Designing a minibinder against bacterial ribonuclease H

The binder covered a surface of bacterial ribonuclease H made largely of loops and neighbouring helices. The patch was rich in arginine, with a leucine and a tyrosine offering nonpolar surface among the charged and polar side chains.

Target sequence: MQKHLSGEDKTTAQAWIDGSSSGNPGLAGAGVIIKKGNEVLGSWQEFLGKTTNNVAEYKSLILAIRKSLELGIKRLVVYTDSELLHRQLTGRYRIRNPRIKELFAKVRELLKDLKDFRIKYIPREQNSEADRLARAARRRR

Starting binder, 65 residues: SLSGLPPEEQIMVLTPAFQALADRLWRAMEDSGQANGENEARMDELIVRGIRVISRLEREVAAAQ

Here is the predicted structure of the unmutated complex.
């Protein structure tokens, strides 16, 4: 009882994503790490089979949103080192690739369950943890 | 010439021109039946390279301010 405090929702979480392929197309993996403040809420990786680098980037975003929703996150900031993904998500570049259009539609559907979503571009050097997870996931299990 | 313009104006010219060119190239690939995984990856790589040029200019403008 006494530990229940009213206040603003302070559940904004941060996700770092990366998609990695060993060729384009090539064997690919997705990597995700989710944090809230200084606390790591989890990290995930997924083998994607043979695909393009851009598809891998979108699938890493989808993985991050799905895991965030499973954790009860309502406000999410995603960091990506993909300039193309960032521009497509922020409306600064039109999507023509039909495979990417399908993935973008899935992202929009999942985002309906978040109260707030932002995507930010970061240099590759600042995304090393997600990159390591994605690279490690390029192998079949 | 484009190089005679301030960087902000270069970005304003290049961004929509690049988008229009990219859209026409994708459409031509689709219309010719050459939209397969390898060709799509090549197109995405070229698009990423063009976006990087524009992004570098944008960062240079931001850093100068």
């Amino acid at each position: 009882m006494q530990k229940h405090l009213s206040g603003e929702d302070k559940t904004t979480a941060q996700a770092w994503i990366d998609g990695s392929s060993s060729g384009n197309p090539g064997l690919a993996g997705a990597g995700v790490i989710i944090k809230k403040g200084n606390e790591v809420l989890g990290s995930w990786q997924e083998f994607l089979g043979k695909t393009t680098n851009n598809v891998a980037e979108y699938k890493s975003l989808i993985l991050a949103i799905r895991k965030s929703l499973e954790l009860g996150i309502k406000r999410l900031v995603v960091y990506t080192d993909s300039e193309l993904l960032h521009r497509q998500l922020t409306g600064r570049y039109r999507i023509r690739n039909p495979r990417i259009k399908e993935l973008f539609a899935k992202v929009r559907e999942l985002l309906k369950d978040l109260k707030d979503f932002r995507i930010k571009y970061i240099p590759r050097e600042q995304n090393s943890e997600a990159d390591r997870l994605a690279r490690a996931a390029r192998r079949r299990r | 010439s484009l190089s005679g313009l301030p960087p902000e104006e270069q970005i304003m010219v290049l961004t929509p021109a690049f988008q229009a060119l990219a859209d026409r190239l994708w459409r031509a690939m689709e219309d010719s039946g050459q939209a397969n995984g390898e060709n799509e990856a090549r197109m995405d790589e070229l698009i990423v390279r063009g976006i990087r040029v524009i992004s570098r200019l944008e960062r240079e403008v931001a850093a100068a301010q």

All structures and binding effects here were computed rather than measured, so they may be mistaken.

At the start, the binder's first helix lay along the target loop running from Tyr93 to Asn97. Its second helix stretched from target Asn24, across Leu84, to Arg87. Each variant was made from the working design, meaning the best so far, and compared with it.

Incorporating arginine 52 to tyrosine and serine 55 to valine was predicted to reduce affinity. On the second helix, Arg52 had grazed target Glu83, while Ser55 had hydrogen bonded to target Arg87. Valine has no hydroxyl to make that bond, a plausible cost, but the variant could not be placed reliably on the target.

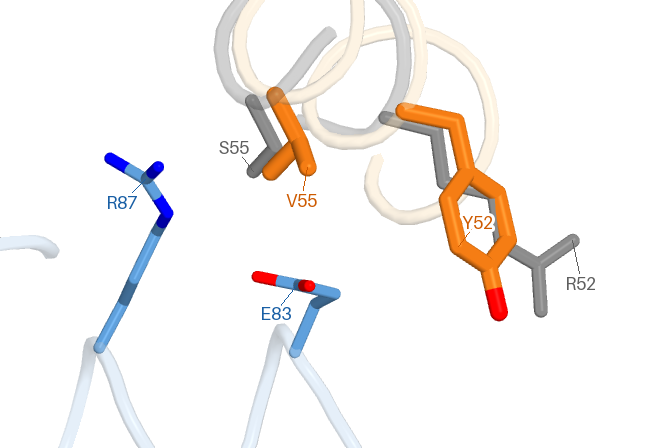
Arginine 52 to tyrosine and serine 55 to valine near target Glu83 and Arg87, with old side chains gray, new ones orange and target residues blue. Throughout, dashed lines are the polar contacts of just the one model drawn; only those that persist from model to model count as bonds in the text.

When aspartate 23 to tryptophan and tryptophan 26 to serine were introduced, modelled binding weakened. Both original first-helix residues had rested against target Arg96, and Trp26 also against Asn97. No dependable pose emerged, so it was only an inference that the new tryptophan could not replace the ring lost a turn away.

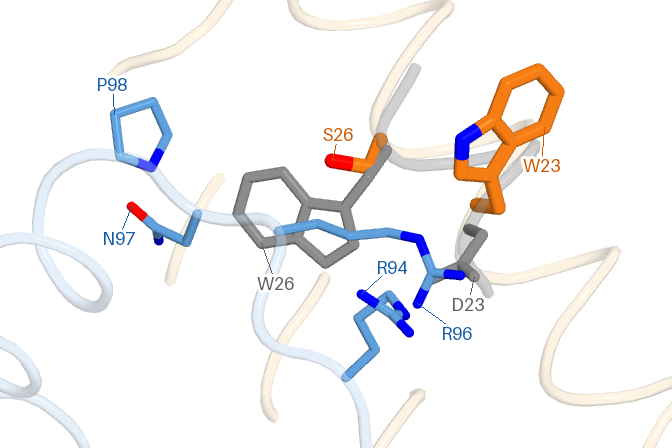
Aspartate 23 to tryptophan and tryptophan 26 to serine, with target Arg94, Arg96, Asn97 and Pro98.

Isoleucine 51 to tyrosine outperformed the working design in the predictions and was kept. On the second helix, Ile51 had packed against target Glu83, Leu84 and Arg87. The tyrosine met Arg87 and Tyr93, and binder Arg52 gained a salt bridge to Glu83. Aromatic rings pack well against arginine and other rings, which may have contributed.

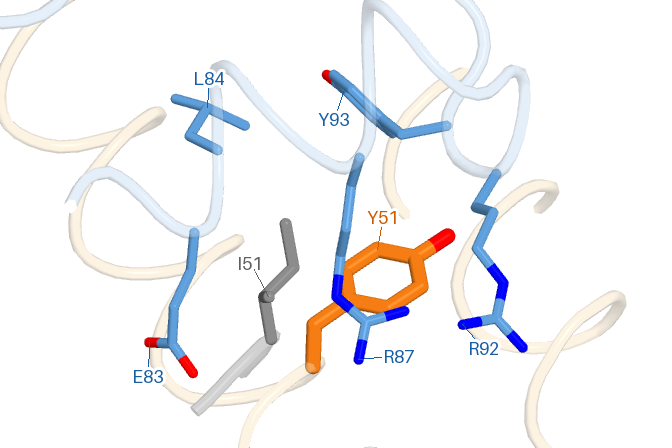
Isoleucine 51 to tyrosine among target Glu83, Leu84, Arg87 and Tyr93.

Incorporating tryptophan 26 to aspartate and alanine 41 to isoleucine sharply reduced predicted affinity. Trp26 had covered target Arg96 and Asn97, and Ala41, on the second helix, had sat against target Asn24. Lost aromatic surface or crowding at Asn24 could have been responsible, but there was no trustworthy pose to inspect.

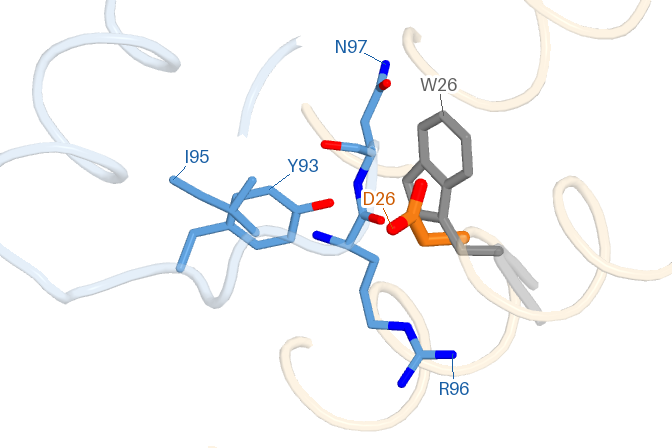
Tryptophan 26 to aspartate, overlaid on the earlier pose beside target Tyr93, Arg96 and Asn97.

With tyrosine 51 to glutamate and arginine 52 to glutamate, binding was expected to weaken. The mutations removed the ring lying against target Arg87 and Tyr93 and the positive charge paired with target Glu83. The new acids may have repelled Glu83, although their placement was uncertain.

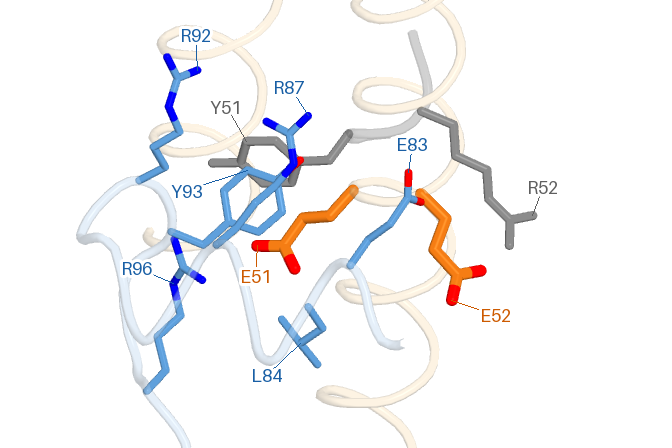
Tyrosine 51 and arginine 52, each to glutamate, near target Glu83, Arg87 and Tyr93.

Glycine 37 to methionine ranked above the working design in computed binding and was carried forward. At the start of the second helix, glycine had scarcely reached target Pro25 and Thr52. Methionine packed against Pro25 and the target's strand residues Lys50 and Thr51, while binder Arg42 gained a hydrogen bond to the backbone of target Asn24. The long, flexible side chain probably covered surface that glycine had left bare.

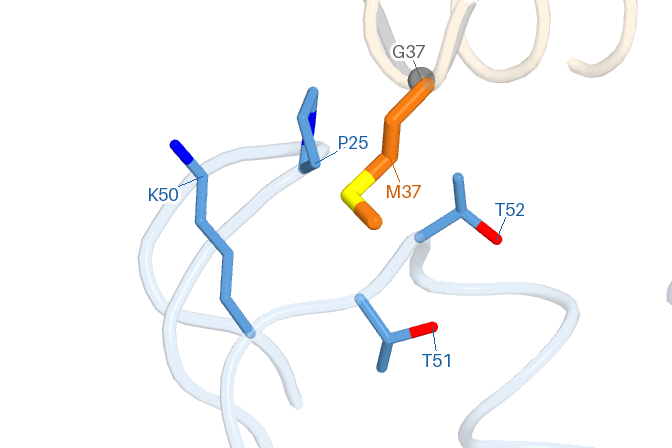
Glycine 37 to methionine beside target Pro25, Lys50, Thr51 and Thr52.

Incorporating alanine 22 to glycine and tyrosine 51 to isoleucine boosted predicted affinity, and both were retained. On the first helix, Ala22 had made no lasting contact, whereas glycine brushed target Tyr93. Tyr51 had by then been touching target Leu84, Arg87 and Tyr93, and isoleucine kept these while adding Glu83. Since tyrosine had earlier beaten isoleucine as a lone mutation, this gain could be assigned only to the pair in its new background.

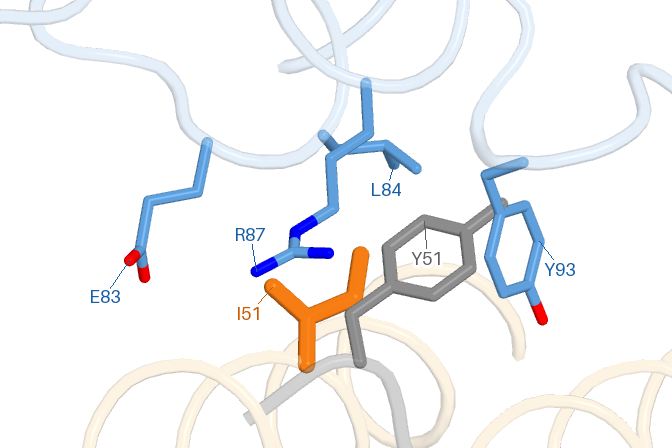
Tyrosine 51 to isoleucine with target Glu83, Leu84, Arg87 and Tyr93.

When isoleucine 51 to leucine and serine 55 to alanine were introduced, modelled binding stayed about the same, and neither was adopted. Leucine held on to target Leu84, Arg87 and Tyr93, though not Glu83. Alanine gave up serine's hydrogen bonds to Glu83 and Arg87, suggesting that they were dispensable in this combination.

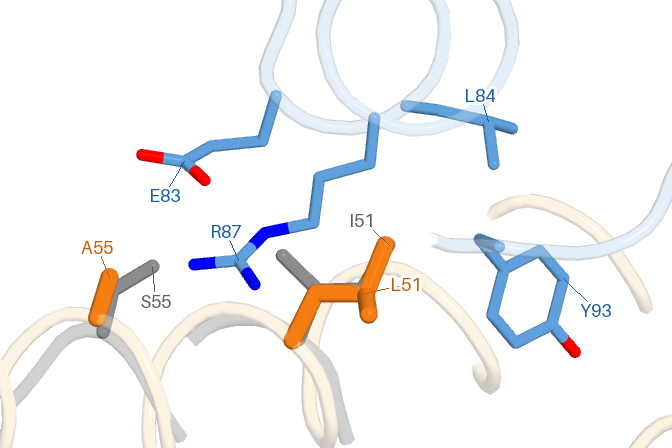
Isoleucine 51 to leucine and serine 55 to alanine facing target Glu83, Leu84, Arg87 and Tyr93.

Isoleucine 51 to alanine with serine 55 to glutamine fell far below the working design in the predictions. Alanine still touched target Arg87 and Tyr93 but lost Glu83 and Leu84, and glutamine did not replace serine's hydrogen bonds. Binder Glu58 also lost its salt bridge to Arg87, though binder Gln19 gained hydrogen bonds to target Arg96. Compared with the preceding variant, this suggested a need for bulk at position 51, a poor fit for glutamine at 55, or both.

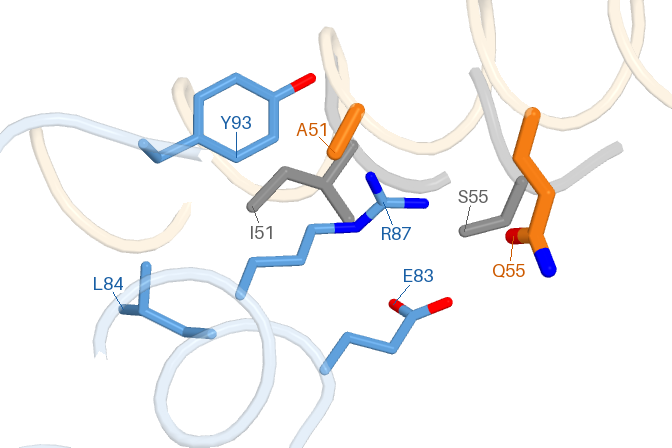
Isoleucine 51 to alanine and serine 55 to glutamine facing target Glu83, Leu84, Arg87 and Tyr93.

Incorporating phenylalanine 18 to aspartate and arginine 42 to valine greatly reduced computed affinity. Phe18, on the first helix, had only skimmed target Tyr93, and Arg42 had bonded to the backbone of target Asn24. The complex could not be modelled with confidence. Losing that bond may have mattered, as may the modest tendency of aspartate and valine to form helices.

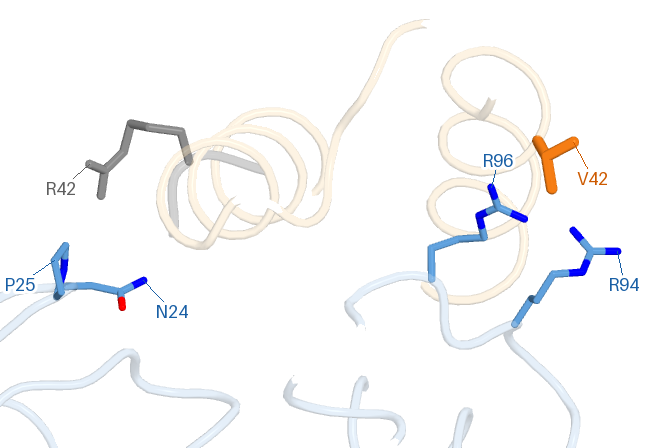
Arginine 42 to valine, overlaid on the earlier pose with target Asn24 and Pro25.

With leucine 46 to isoleucine, binding was expected to remain much the same, and leucine stayed. Neither side chain at this second-helix position consistently touched the target, which probably explained the tolerance, although binder Glu40 stopped packing against target Arg99.

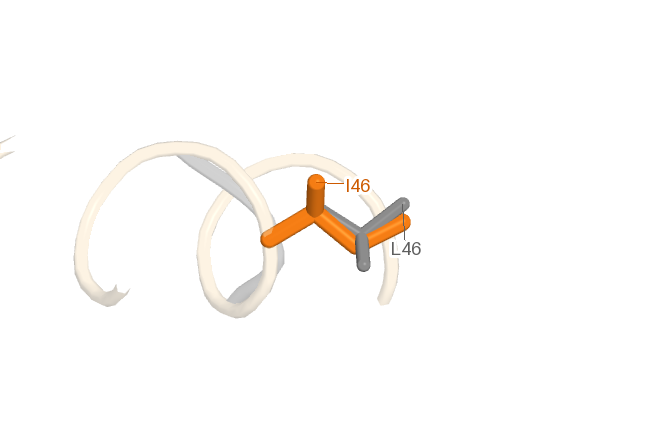
Leucine 46 to isoleucine, with no target residue near enough to draw.

Phenylalanine 18 to leucine with alanine 35 to valine surpassed the working design in predicted binding, and both were kept. Position 18 still only grazed target Tyr93, and position 35, in the binder's loop, had no stable contact before or after. Some packing was even lost, including that of binder Ile51 against Tyr93. The contacts did not explain this gain.

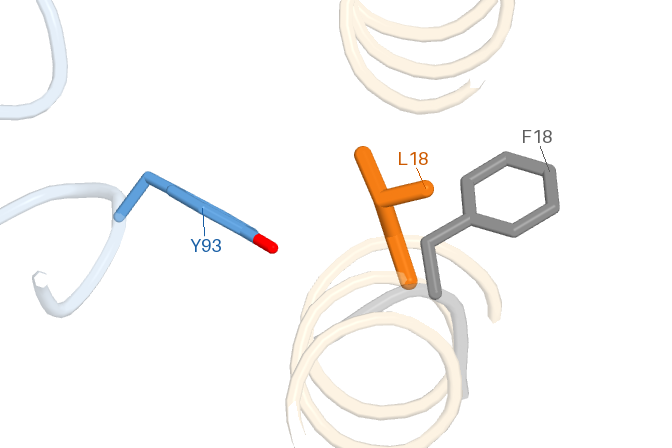
Phenylalanine 18 to leucine beside target Tyr93.

Incorporating glutamate 40 to alanine left predicted affinity essentially unaltered, and glutamate remained. Early in the second helix, Glu40 had hydrogen bonded to target Asn97 and formed a salt bridge with target Arg99, while alanine merely brushed Asn97. Such polar pairs may contribute little overall, because both partners must shed water to meet.

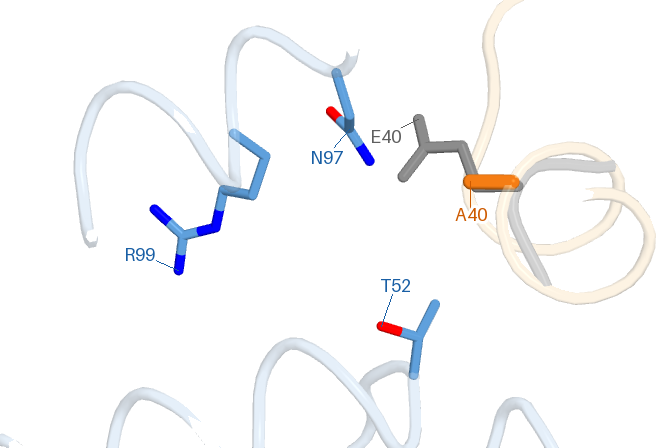
Glutamate 40 to alanine near target Thr52, Asn97 and Arg99.

When alanine 41 to histidine and isoleucine 54 to glutamate were introduced, modelled binding weakened. Histidine still lay against target Asn24, and glutamate turned a glancing contact with target Arg87 into a salt bridge. However, binder Arg42 lost its bond to Asn24, and binder Met37 lost target Lys50. The larger residue at 41 may have disturbed that end of the helix, though it was not tested alone.

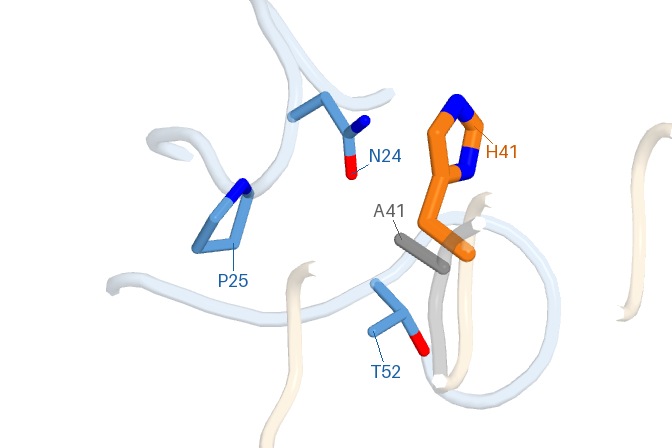
Alanine 41 to histidine beside target Asn24, Pro25 and Thr52.

Isoleucine 51 to aspartate with glutamate 58 to tryptophan trailed the working design by a wide computed margin. Aspartate formed a salt bridge with target Arg87 but left Glu83 and Leu84. Tryptophan, late in the second helix, forfeited Glu58's bridge to Arg87 and found no steady partner. Binder Gln19 also shifted from target Tyr93 and Arg94 to Arg96. The new charge pair apparently could not repay these losses.

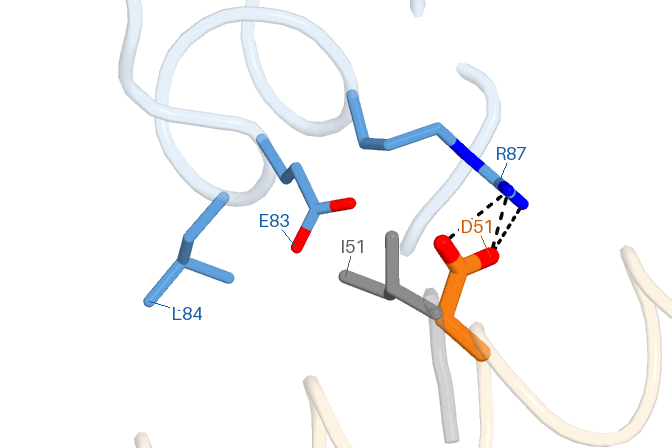
Isoleucine 51 to aspartate with target Glu83, Leu84 and Arg87.

Incorporating isoleucine 51 to asparagine lowered predicted affinity. Asparagine packed against target Arg87 and hydrogen bonded to it, but lost Glu83 and Leu84, and binder Ser55 lost its bond to Glu83. As a lone mutation of similar size, it gave the clearest sign that nonpolar packing here was worth more than a hydrogen bond.

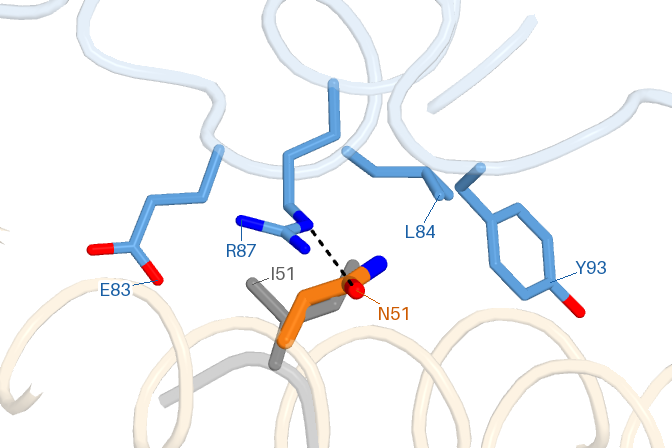
Isoleucine 51 to asparagine among target Glu83, Leu84, Arg87 and Tyr93.

With glutamine 19 to glutamate, binding was expected to stay about level, and the mutation was not kept. Glutamate preserved the packing against target Tyr93 and Arg94 and the hydrogen bond to the Arg94 backbone. It added a salt bridge and a backbone hydrogen bond to target Arg96, but binder Asp23 stopped packing there, so the changes may have cancelled.

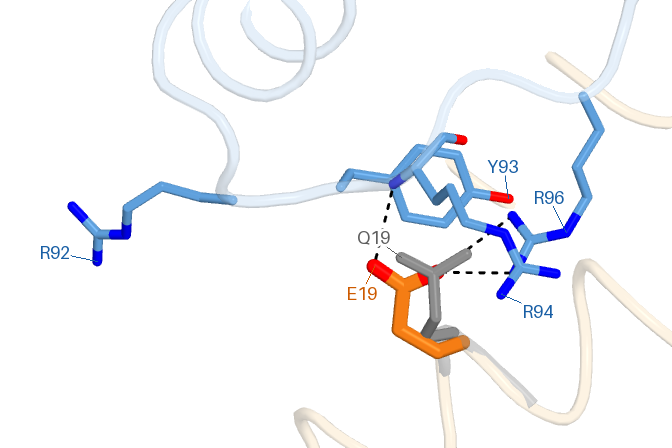
Glutamine 19 to glutamate beside target Arg92, Tyr93, Arg94 and Arg96.

Glutamine 19 to phenylalanine with aspartate 44 to asparagine underperformed the working design in the predictions. The ring lay against target Arg92, Tyr93 and Arg94, but the hydrogen bond to the Arg94 backbone disappeared. Position 44, on the second helix, stayed against target Leu84 while losing its charge. Either loss could have mattered on this arginine-rich surface.

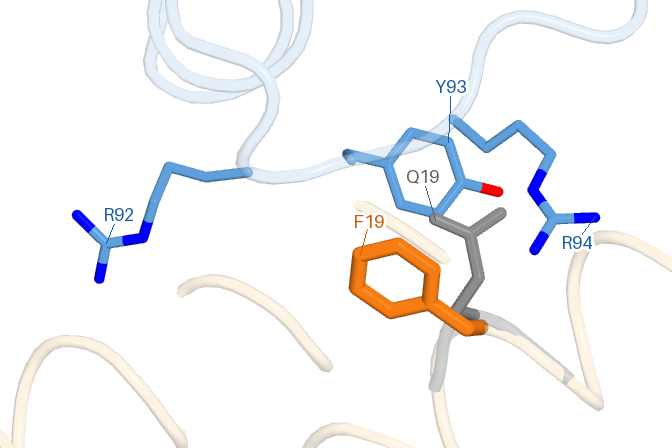
Glutamine 19 to phenylalanine beside target Arg92, Tyr93 and Arg94.

Incorporating glutamate 40 to tyrosine and glutamate 58 to isoleucine cut predicted affinity steeply. Tyrosine rested on target Asn97, isoleucine made no lasting contact, and the salt bridges to target Arg99 and Arg87 vanished, along with binder Ser55's hydrogen bonds. Because alanine had been tolerated at 40, the likelier causes were the loss of Glu58, the bulk of tyrosine, or the removal of both charges together.

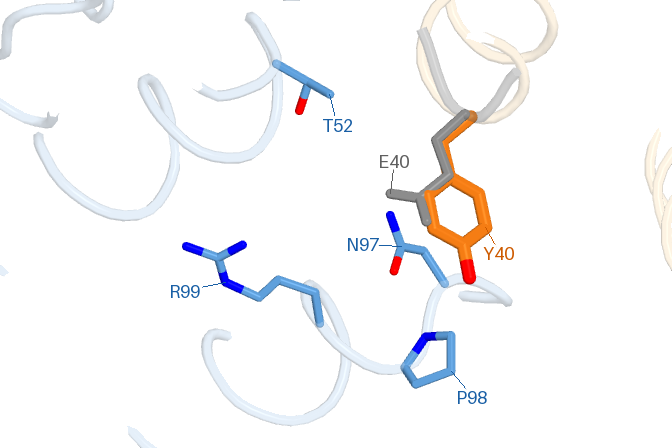
Glutamate 40 to tyrosine near target Asn97, Pro98 and Arg99.

The best design overall differed from the start by phenylalanine 18 to leucine, alanine 22 to glycine, alanine 35 to valine and glycine 37 to methionine. It ranked far above the start in predicted binding, and its interface was modelled with confidence.

Final sequence: SLSGLPPEEQIMVLTPALQALGDRLWRAMEDSGQVNMENEARMDELIVRGIRVISRLEREVAAAQ

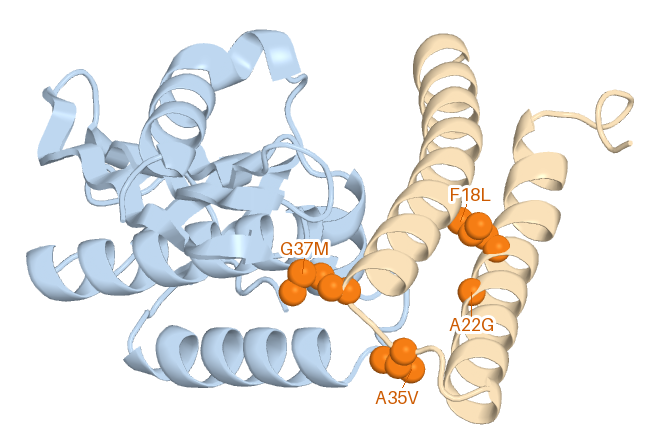
The whole final complex, with the target pale blue, the binder pale orange and side chains that differ from the start as orange spheres.

For this target, the predictions favored a second helix with substantial nonpolar side chains toward both ends: methionine at 37 against target Pro25, Lys50 and Thr51, and isoleucine, leucine or tyrosine at 51 beside target Leu84 and Arg87. On the less direct evidence of paired mutations, they also favored tryptophan at 26 over target Arg96 and Asn97, a small residue at 41 and arginine at 42 by target Asn24, glutamine or glutamate at 19 against the backbone of target Arg94, and glutamate at 58 opposite Arg87. Binder Leu18, Gly22 and Val35 arrived in favorable pairs without a clear role at the interface, and positions 40 and 55 tolerated alanine.

The predictions disfavored variants that put a small, acidic or amide side chain at binder position 51, or that removed binder Trp26 or Glu58. Despite the target's many arginines, they favored preserving nonpolar packing over trading it for another salt bridge or hydrogen bond.